The binder covers a surface of BrxF, a P-loop-containing protein of the BREX-3 system from Clostridium, where short helices, loops and a strand present a mix of leucines, aromatic rings and polar side chains. The binder is a 112-residue nanobody, numbered sequentially along its chain, as is the target. All structures and binding outcomes here are computed predictions, and none comes from an assay.

Target: MTDAVAAAKSKRNKLIIVNTKKVAFEKAIAAIGLDCINLNLLLSEKLLEIPVSKRSRSVDSFIKDLIKSNNMNTLALSNYELLFLPELKQDPMRLFEDLSKERVILIVWEGRYENNSLYYAEPWHREYREYKDLDAIIVQGNI

Starting nanobody: EVQLVESGGGLVQAGGSLRLSCVASGITDSIGKMAWYRQPPGNERDWVATILRALTFYADSVKGRFTVSRDNAKNTLYLQMNSLEPEDTATYYCWDSSNYIWGQGTLVTVSS

This is the structural model for those sequences.
Amino acid sequence: MTDAVAAAKSKRNKLIIVNTKKVAFEKAIAAIGLDCINLNLLLSEKLLEIPVSKRSRSVDSFIKDLIKSNNMNTLALSNYELLFLPELKQDPMRLFEDLSKERVILIVWEGRYENNSLYYAEPWHREYREYKDLDAIIVQGNI
Amino acid sequence: EVQLVESGGGLVQAGGSLRLSCVASGITDSIGKMAWYRQPPGNERDWVATILRALTFYADSVKGRFTVSRDNAKNTLYLQMNSLEPEDTATYYCWDSSNYIWGQGTLVTVSS
Repeated sequence: MTDAVAAAKSKRNKLIIVNTKKVAFEKAIAAIGLDCINLNLLLSEKLLEIPVSKRSRSVDSFIKDLIKSNNMNTLALSNYELLFLPELKQDPMRLFEDLSKERVILIVWEGRYENNSLYYAEPWHREYREYKDLDAIIVQGNI
Repeated sequence: EVQLVESGGGLVQAGGSLRLSCVASGITDSIGKMAWYRQPPGNERDWVATILRALTFYADSVKGRFTVSRDNAKNTLYLQMNSLEPEDTATYYCWDSSNYIWGQGTLVTVSS
């Protein structure tokens, strides 16, 4: 974990994707003194305050405000499955890449990682996403 | 390990109502996204409704007739289906995005 954080600091996109179970990720994040930001919780609270028709265009600003309110140089993000909803019109990995330009971003990935690609859901699923050759540090099994 | 078990399916007359349940066994993240899908006979699995916390989303074909809800104390997802039509005939599945698992399905048959 700490080696990946150090390596990420020298990259333009400082994104680290940890392919593991959420509980193990949260434990490891706590062990290095970081808080895990729960995006499903915080973002859903903000979206419930506004009309349905405005939600998709408000997501980016809500997330940026949530991240901006945290002054840590390294942030851990979890519980972000809300962003895969087609109704919100977001590209989660692109969003995380953009956020990682200014600070180190760690995310947990519980899905498949095969052939240097991340997979969310199945190809016939409305939420299916495949991310090939992301500019990110991928950590498996060693956290 | 999380497992999903759907129930509440059956035979109902057009215009009738059914309530489906999906019980999640095991400990899961209470903030997780869950959904209902359906597979009509001989067809692909279609999306019906999604819930994450209090946010709900519906396919156009079921808006105003179906309501998805969740009881976190019982780890149960519900689908209230009203004004049922023969086109609603399908096997209904629940899906948990946090654990990437499907239930085994419950059959709903709507007769005219």

Each mutant is built on the incumbent, the best design so far, and compared with it. All edits are in the binder.

The first mutant is F57N+W95H. In CDR2, Phe57 lies against the target's Leu85 and Glu87, and in CDR3, Trp95 rests on its His125. The pair is expected to lower affinity sharply, and the starting design remains the incumbent. No reliable complex emerges. Smaller, more polar side chains probably cover these residues poorly, though either edit could be responsible.

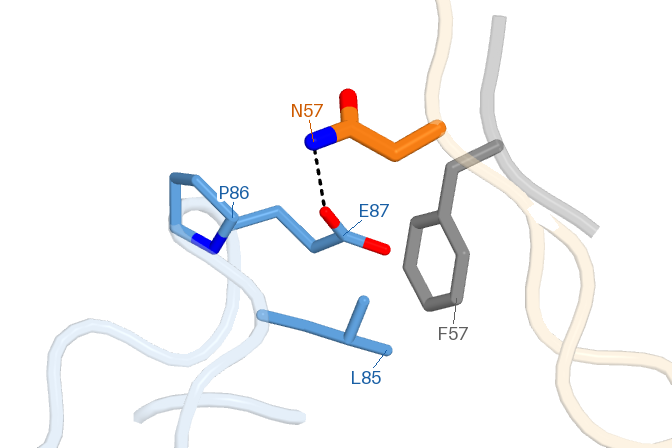
F57N near the target's Leu85, Pro86 and Glu87, with the old side chain gray, the new one orange and target residues blue. In every panel, a dashed line is a polar contact in that particular model; some don't hold up in repeat predictions, and the text doesn't count them.

L52I+R53P+S97K changes Leu52, which touches the target's Asn40 and Leu82, Arg53, which touches its Leu41, and Ser97, which grazes its Glu81 and Tyr120. The predicted effect on binding is unfavorable. Ile52 adds Glu81, Pro53 adds Asn40, and Lys97 leans on Glu81 and Tyr120. However, binder Lys33 loses Leu85 and its hydrogen bond to the Glu81 backbone, which may offset those additions.

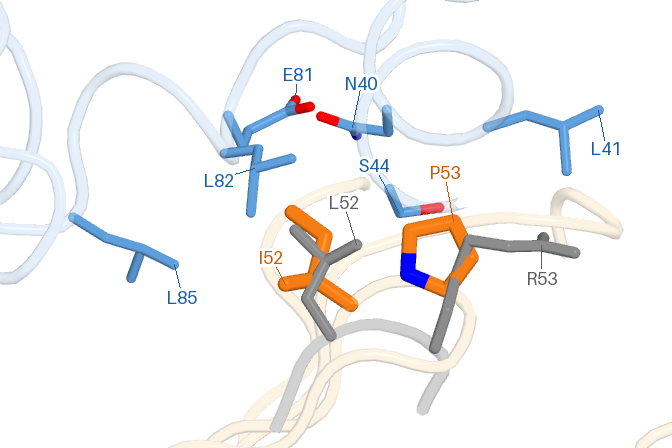
L52I+R53P with the target's Asn40, Leu41, Glu81 and Leu82.

In D29L+S97K+Y100I, Ser97 changes again, along with Asp29, which forms a salt bridge with the target's Lys22, and Tyr100, which covers its Gly111 and Tyr120. The model gives a loss in affinity. Lys97 reaches Tyr120, but neither Leu29 nor Ile100 finds a stable partner, a likely cost.

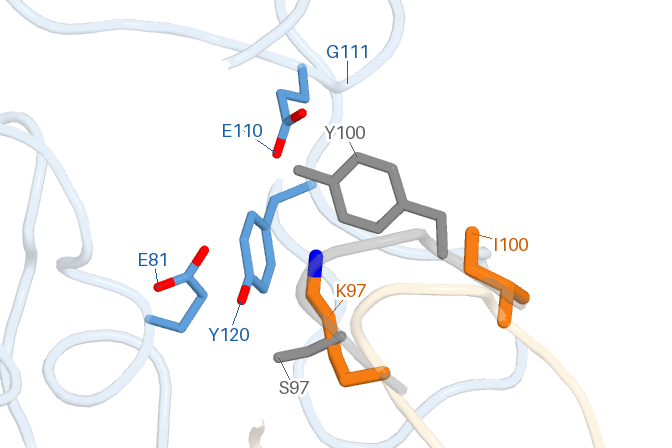
Y100I+S97K with the target's Glu81, Gly111 and Tyr120.

K33Q+T50L+Y100Q alters Tyr100 together with Thr50, which touches the target's Leu85, and Lys33 of CDR1. This lysine lies along the target's Glu81 and Leu85, hydrogen-bonds to the Glu81 backbone and Tyr120, and forms a salt bridge with Glu127. The change is predicted to hurt binding badly, leaving no dependable placement of the binder. Glutamine cannot form that salt bridge, which is one plausible cause.

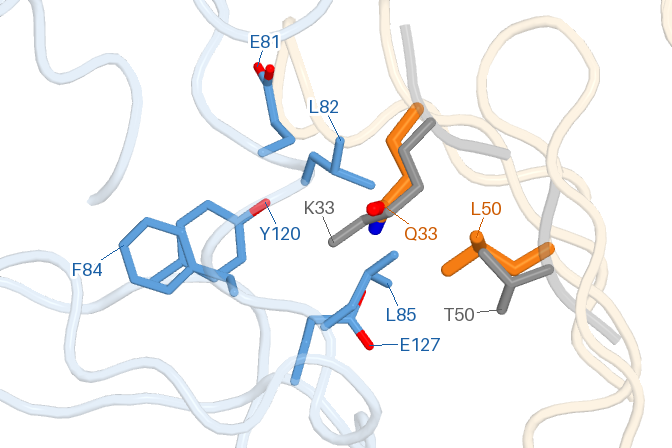
K33Q+T50L with the target's Glu81, Leu85, Tyr120 and Glu127.

W95Y+S98E+Y100S replaces the rings that meet the target's His125 and Tyr120, plus Ser98, at the fringe of its Lys22, Glu81 and Glu110. Affinity is expected to fall steeply, and the pose is unresolved. CDR3 loses aromatic surface and gains an acid near target glutamates, and either could matter.

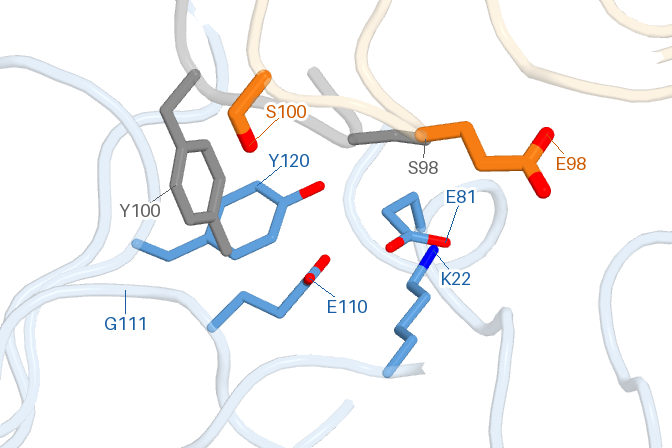
Y100S+S98E with the target's Lys22, Glu81, Glu110 and Tyr120.

I31D+A54R edits Ile31, which rests on the target's Asn40, and Ala54, which rests on its Leu48. The predicted effect is favorable, and this mutant becomes the incumbent. Asp31 hydrogen-bonds to Asn40 and Asn79, while Arg54 keeps Leu48, although binder Lys33 loses its bond to the Glu81 backbone. A carboxylate probably suits the asparagine amides better than a hydrocarbon does, but the arginine may share the credit.

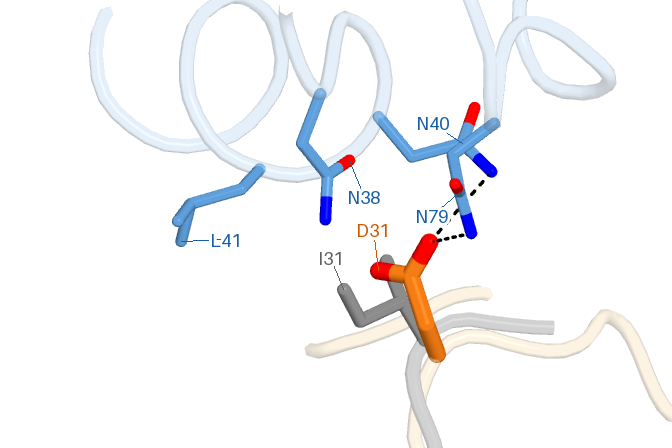
I31D with the target's Asn38, Asn40 and Asn79.

Next is L52V+T56I+Y100L. In the incumbent, Leu52 touches the target's Asn40, Glu81 and Leu82, Thr56 has no lasting partner, and Tyr100 lies against the target's Ala121. The model gives a gain in affinity, so all three edits carry forward. Val52 retains Asn40 and Leu82, Ile56 stays unengaged, and Leu100 meets Tyr120. Binder Asp31 now hydrogen-bonds to Asn38 and, through its own backbone, to Asn40. The smaller side chains may let the loops settle, but the contacts single out no edit.

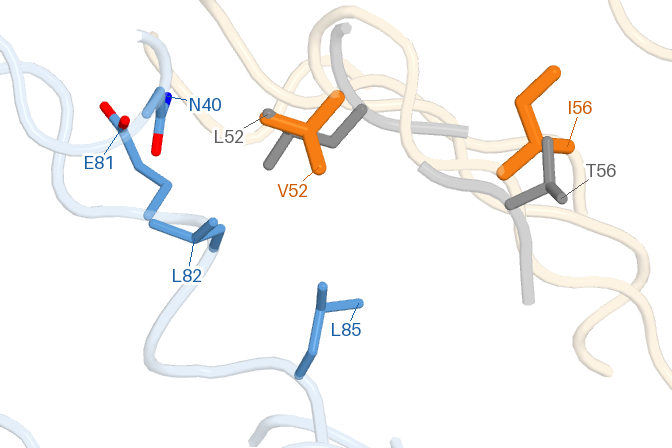
L52V+T56I with the target's Asn40, Glu81, Leu82 and Leu85.

K33A+T50I+R54Y changes Lys33, here engaging the target's Glu81 backbone, Leu85 and Glu127, along with Thr50 on Leu85 and Arg54 on Leu48. It is predicted to hurt binding severely, and no convincing pose results. Alanine lacks both the reach and the charge of lysine, a likely handicap whatever the other edits do.

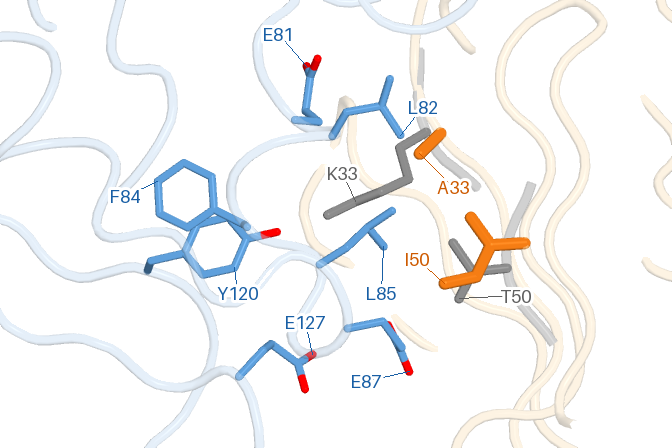
K33A+T50I with the target's Glu81, Leu85 and Glu127.

D31Q+T50L swaps Asp31, bonded to the target's Asn38 and Asn40, and Thr50, beside its Leu85. Affinity is expected to drop sharply, with no trustworthy complex to inspect. Glutamine may be too long for the asparagine site, or leucine too bulky at position 50.

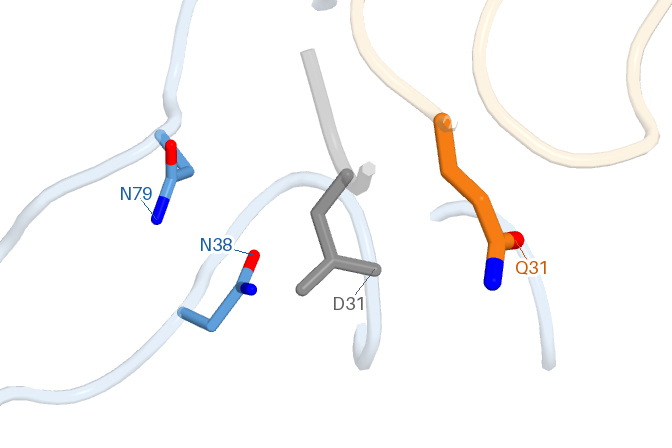
D31Q with the target's Asn38 and Asn79.

S97P+S98G removes Ser97, which touches the target's Glu81, and Ser98, loosely near its Lys22, Glu81 and Glu110. The predicted effect is strongly unfavorable. Pro97 lets go of the target and Gly98 only brushes Glu110, while binder Lys33 loses Leu85 and Trp95 loses Tyr120. Proline restricts a backbone and glycine loosens it, so CDR3 may be reshaped.

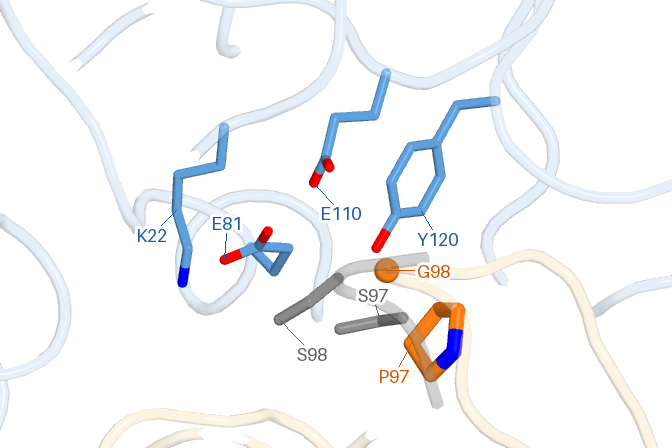
S97P+S98G with the target's Lys22, Glu81, Glu110 and Tyr120.

D29E+R54I+W95L edits Asp29, paired with the target's Lys22, Arg54 on its Leu48, and Trp95, now spanning its Tyr120, His125 and Glu127. The model gives a large loss in affinity. Glu29 keeps the salt bridge and Ile54 touches Ser44 and Leu48, but Leu95 only skims His125. Losing the broad indole ring is the likeliest explanation.

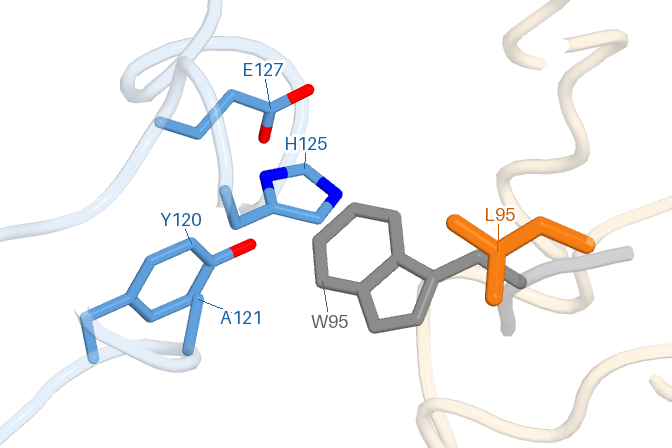
W95L with the target's Tyr120, His125 and Glu127.

D31Y+S97R+S98T replaces Asp31 at the target's Asn38 and Asn40, and both serines near its Glu81. The change is predicted to hurt binding greatly. Tyr31 keeps the backbone bond to Asn40 but trades Asn38 for Leu41, Arg97 hydrogen-bonds to Tyr120, and Thr98 stays marginal. Binder Arg53 and Arg54 gain salt bridges to Glu45, yet Trp95 loses Tyr120 and Glu127, and Arg45 loses Trp124. The added bulk may shift the binder off this aromatic patch.

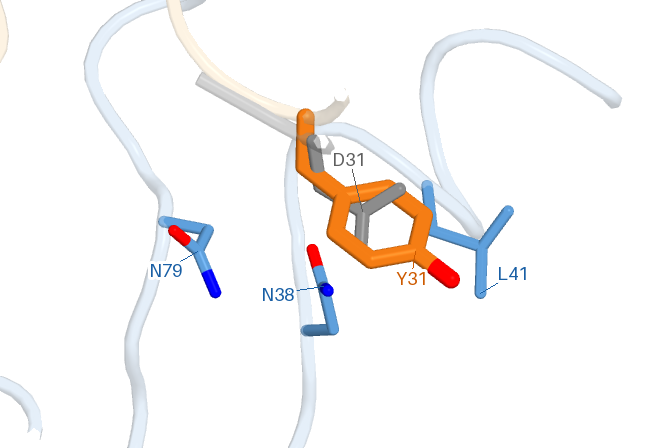
D31Y with the target's Asn38, Leu41 and Asn79.

K33L+R54G changes Lys33, with its bonds to the target's Glu81 backbone and Glu127, and Arg54 on its Leu48. Much lower affinity is expected. Leu33 still touches Glu81 and Leu85 but makes neither polar bond, and Gly54 hardly reaches Leu48. This suggests that lysine's charged tip matters beyond its hydrocarbon stem, although the glycine may also contribute.

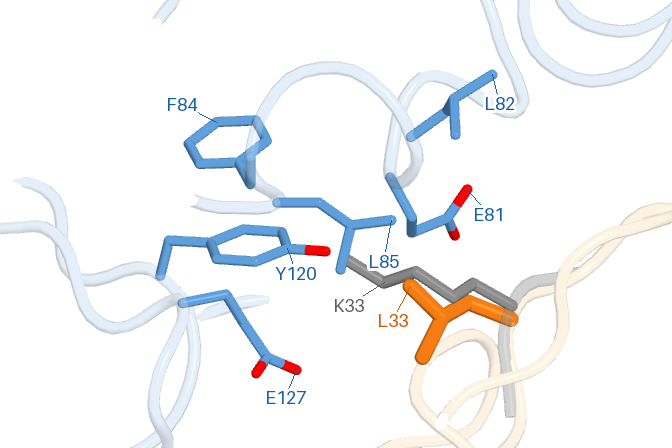
K33L with the target's Glu81, Leu85, Tyr120 and Glu127.

G32K+L100E alters Gly32, in slight contact with the target's Asn40, and Leu100, against its Tyr120. The predicted effect is unfavorable. Lys32 forms salt bridges with Glu81 and Glu110, but Glu100 finds no partner and binder Lys33 loses its packing against Glu81. The new ion pairs apparently fail to repay these losses.

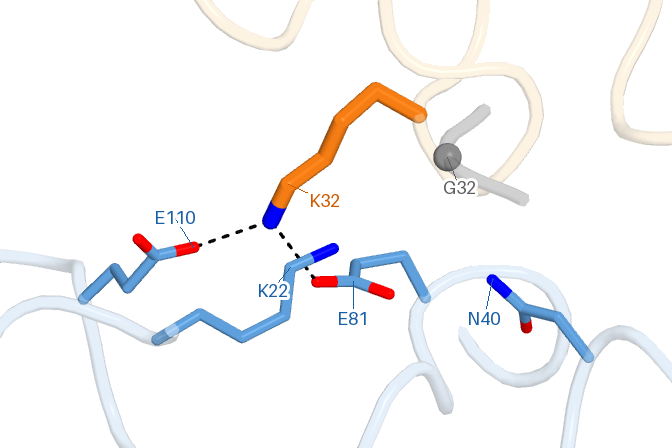
G32K with the target's Lys22, Asn40, Glu81 and Glu110.

K33F+F57K+S98N replaces Lys33 between the target's Glu81 and Glu127, Phe57 on its Leu85 and Glu87, and Ser98 near its Glu110. The model gives a large loss in affinity and cannot place the binder reliably. A ring in the acidic site and a charge beside Leu85 are both plausible mismatches.

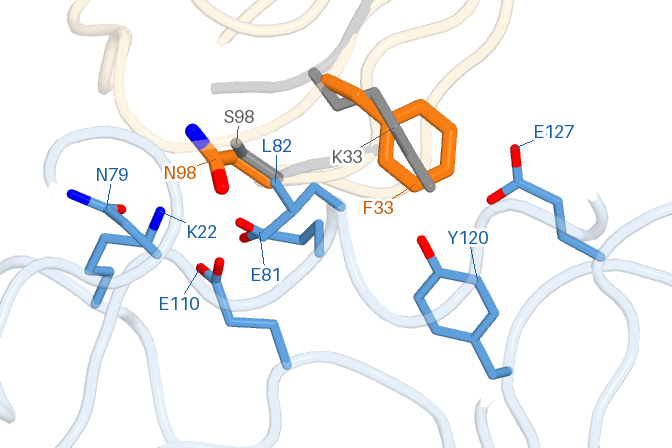
K33F+S98N, laid onto the incumbent's pose, with the target's Glu81, Glu110, Tyr120 and Glu127.

D29N+G32S edits Asp29, salt-bridged to the target's Lys22, and Gly32, at the edge of its Asn40. The change is predicted to help binding, and this mutant becomes the incumbent. Asn29 exchanges the salt bridge for a hydrogen bond to Asn79, Ser32 still only grazes Asn40, and binder Lys33 bonds to Tyr120 again. CDR1 may sit better this way, though the two edits cannot be separated.

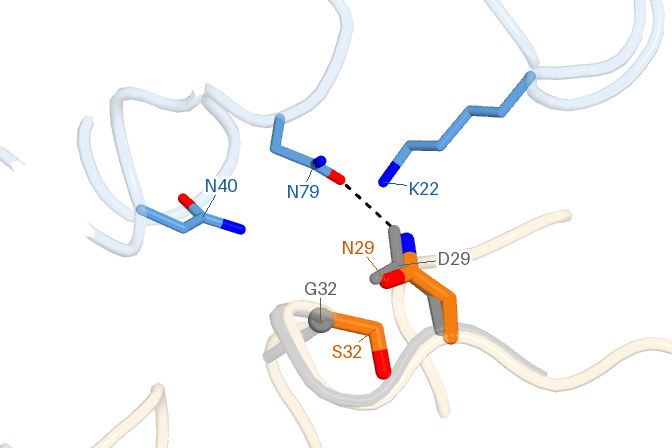
D29N+G32S with the target's Lys22, Asn40 and Asn79.

I27L+L55D+S98R changes Ile27, lightly touching the target's Val23, Leu55, nestled against its Ser44, Leu47 and Leu48, and Ser98, near its Lys22 and Glu110. Affinity is expected to fall steeply, and no credible pose remains. Burying a carboxylate against leucines is probably the main cost.

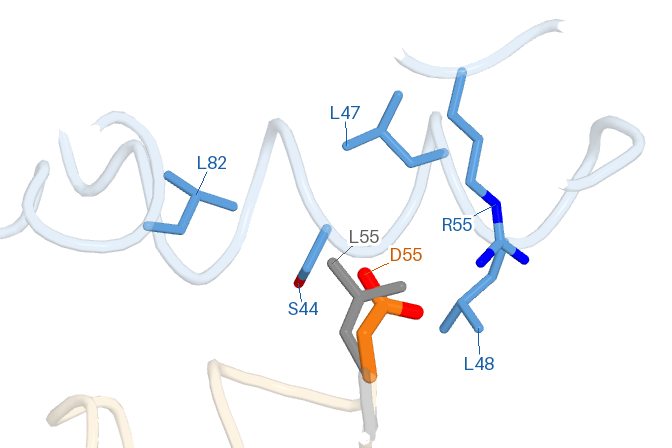
L55D, laid onto the incumbent's pose, with the target's Ser44, Leu47 and Leu48.

V52T+S98K+L100F alters Ser98 again, with Val52 on the target's Asn40 and Leu82, and Leu100 on its Tyr120. The predicted effect is strongly unfavorable, and the binder's position is uncertain. A hydroxyl beside Leu82 or a long side chain at 98 could be responsible, but there are no dependable contacts to settle it.

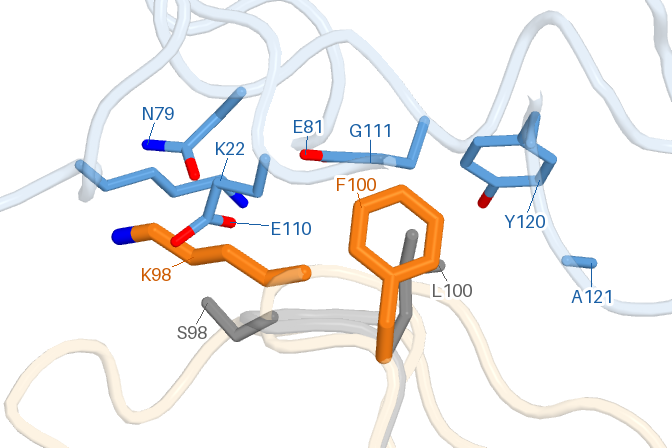
L100F+S98K, laid onto the incumbent's pose, with the target's Lys22, Glu110, Gly111 and Tyr120.

The best design overall carries D29N+I31D+G32S+L52V+A54R+T56I+Y100L. It is predicted to bind far better than the start, and its interface is modelled with confidence.

Final nanobody: EVQLVESGGGLVQAGGSLRLSCVASGITNSDSKMAWYRQPPGNERDWVATIVRRLIFYADSVKGRFTVSRDNAKNTLYLQMNSLEPEDTATYYCWDSSNLIWGQGTLVTVSS

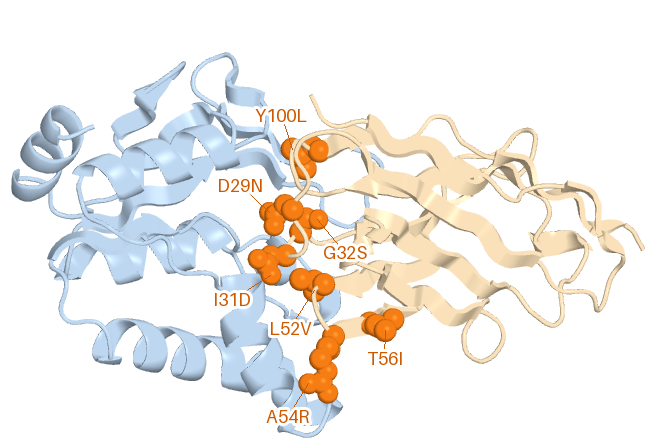
The final complex, with the target pale blue, the binder pale orange and side chains that differ from the start as orange spheres.

Since every mutant combines edits, preferences at single positions are inferences. The predictions favor lysine at binder position 33, reaching the target's Glu81 backbone, Tyr120 and Glu127. Around it in CDR1, they favor short polar side chains: Asn29 and Asp31 for the target's Asn79, Asn38 and Asn40, with a small residue at 32.

In CDR2, they favor nonpolar cover for the target's leucines, with Val52 on Leu82, Leu55 on Leu47 and Leu48, and Phe57 beside a compact Thr50 on Leu85. Arg53 and Arg54 lie against Leu41 and Leu48. The target's stretch from Tyr120 to Arg126 appears to want broad rings and hydrocarbon, supplied by Trp95 and Leu100 in CDR3 and by framework Tyr37, Trp47 and Trp102, with Arg45 against Trp124.

The predictions disfavor designs that remove the charge at 33, shrink Trp95, enlarge positions 31 or 50, put polar groups at 52, 55 or 57, or replace the serines at 97 and 98. New salt bridges bring no predicted gain here when established contacts are lost alongside them.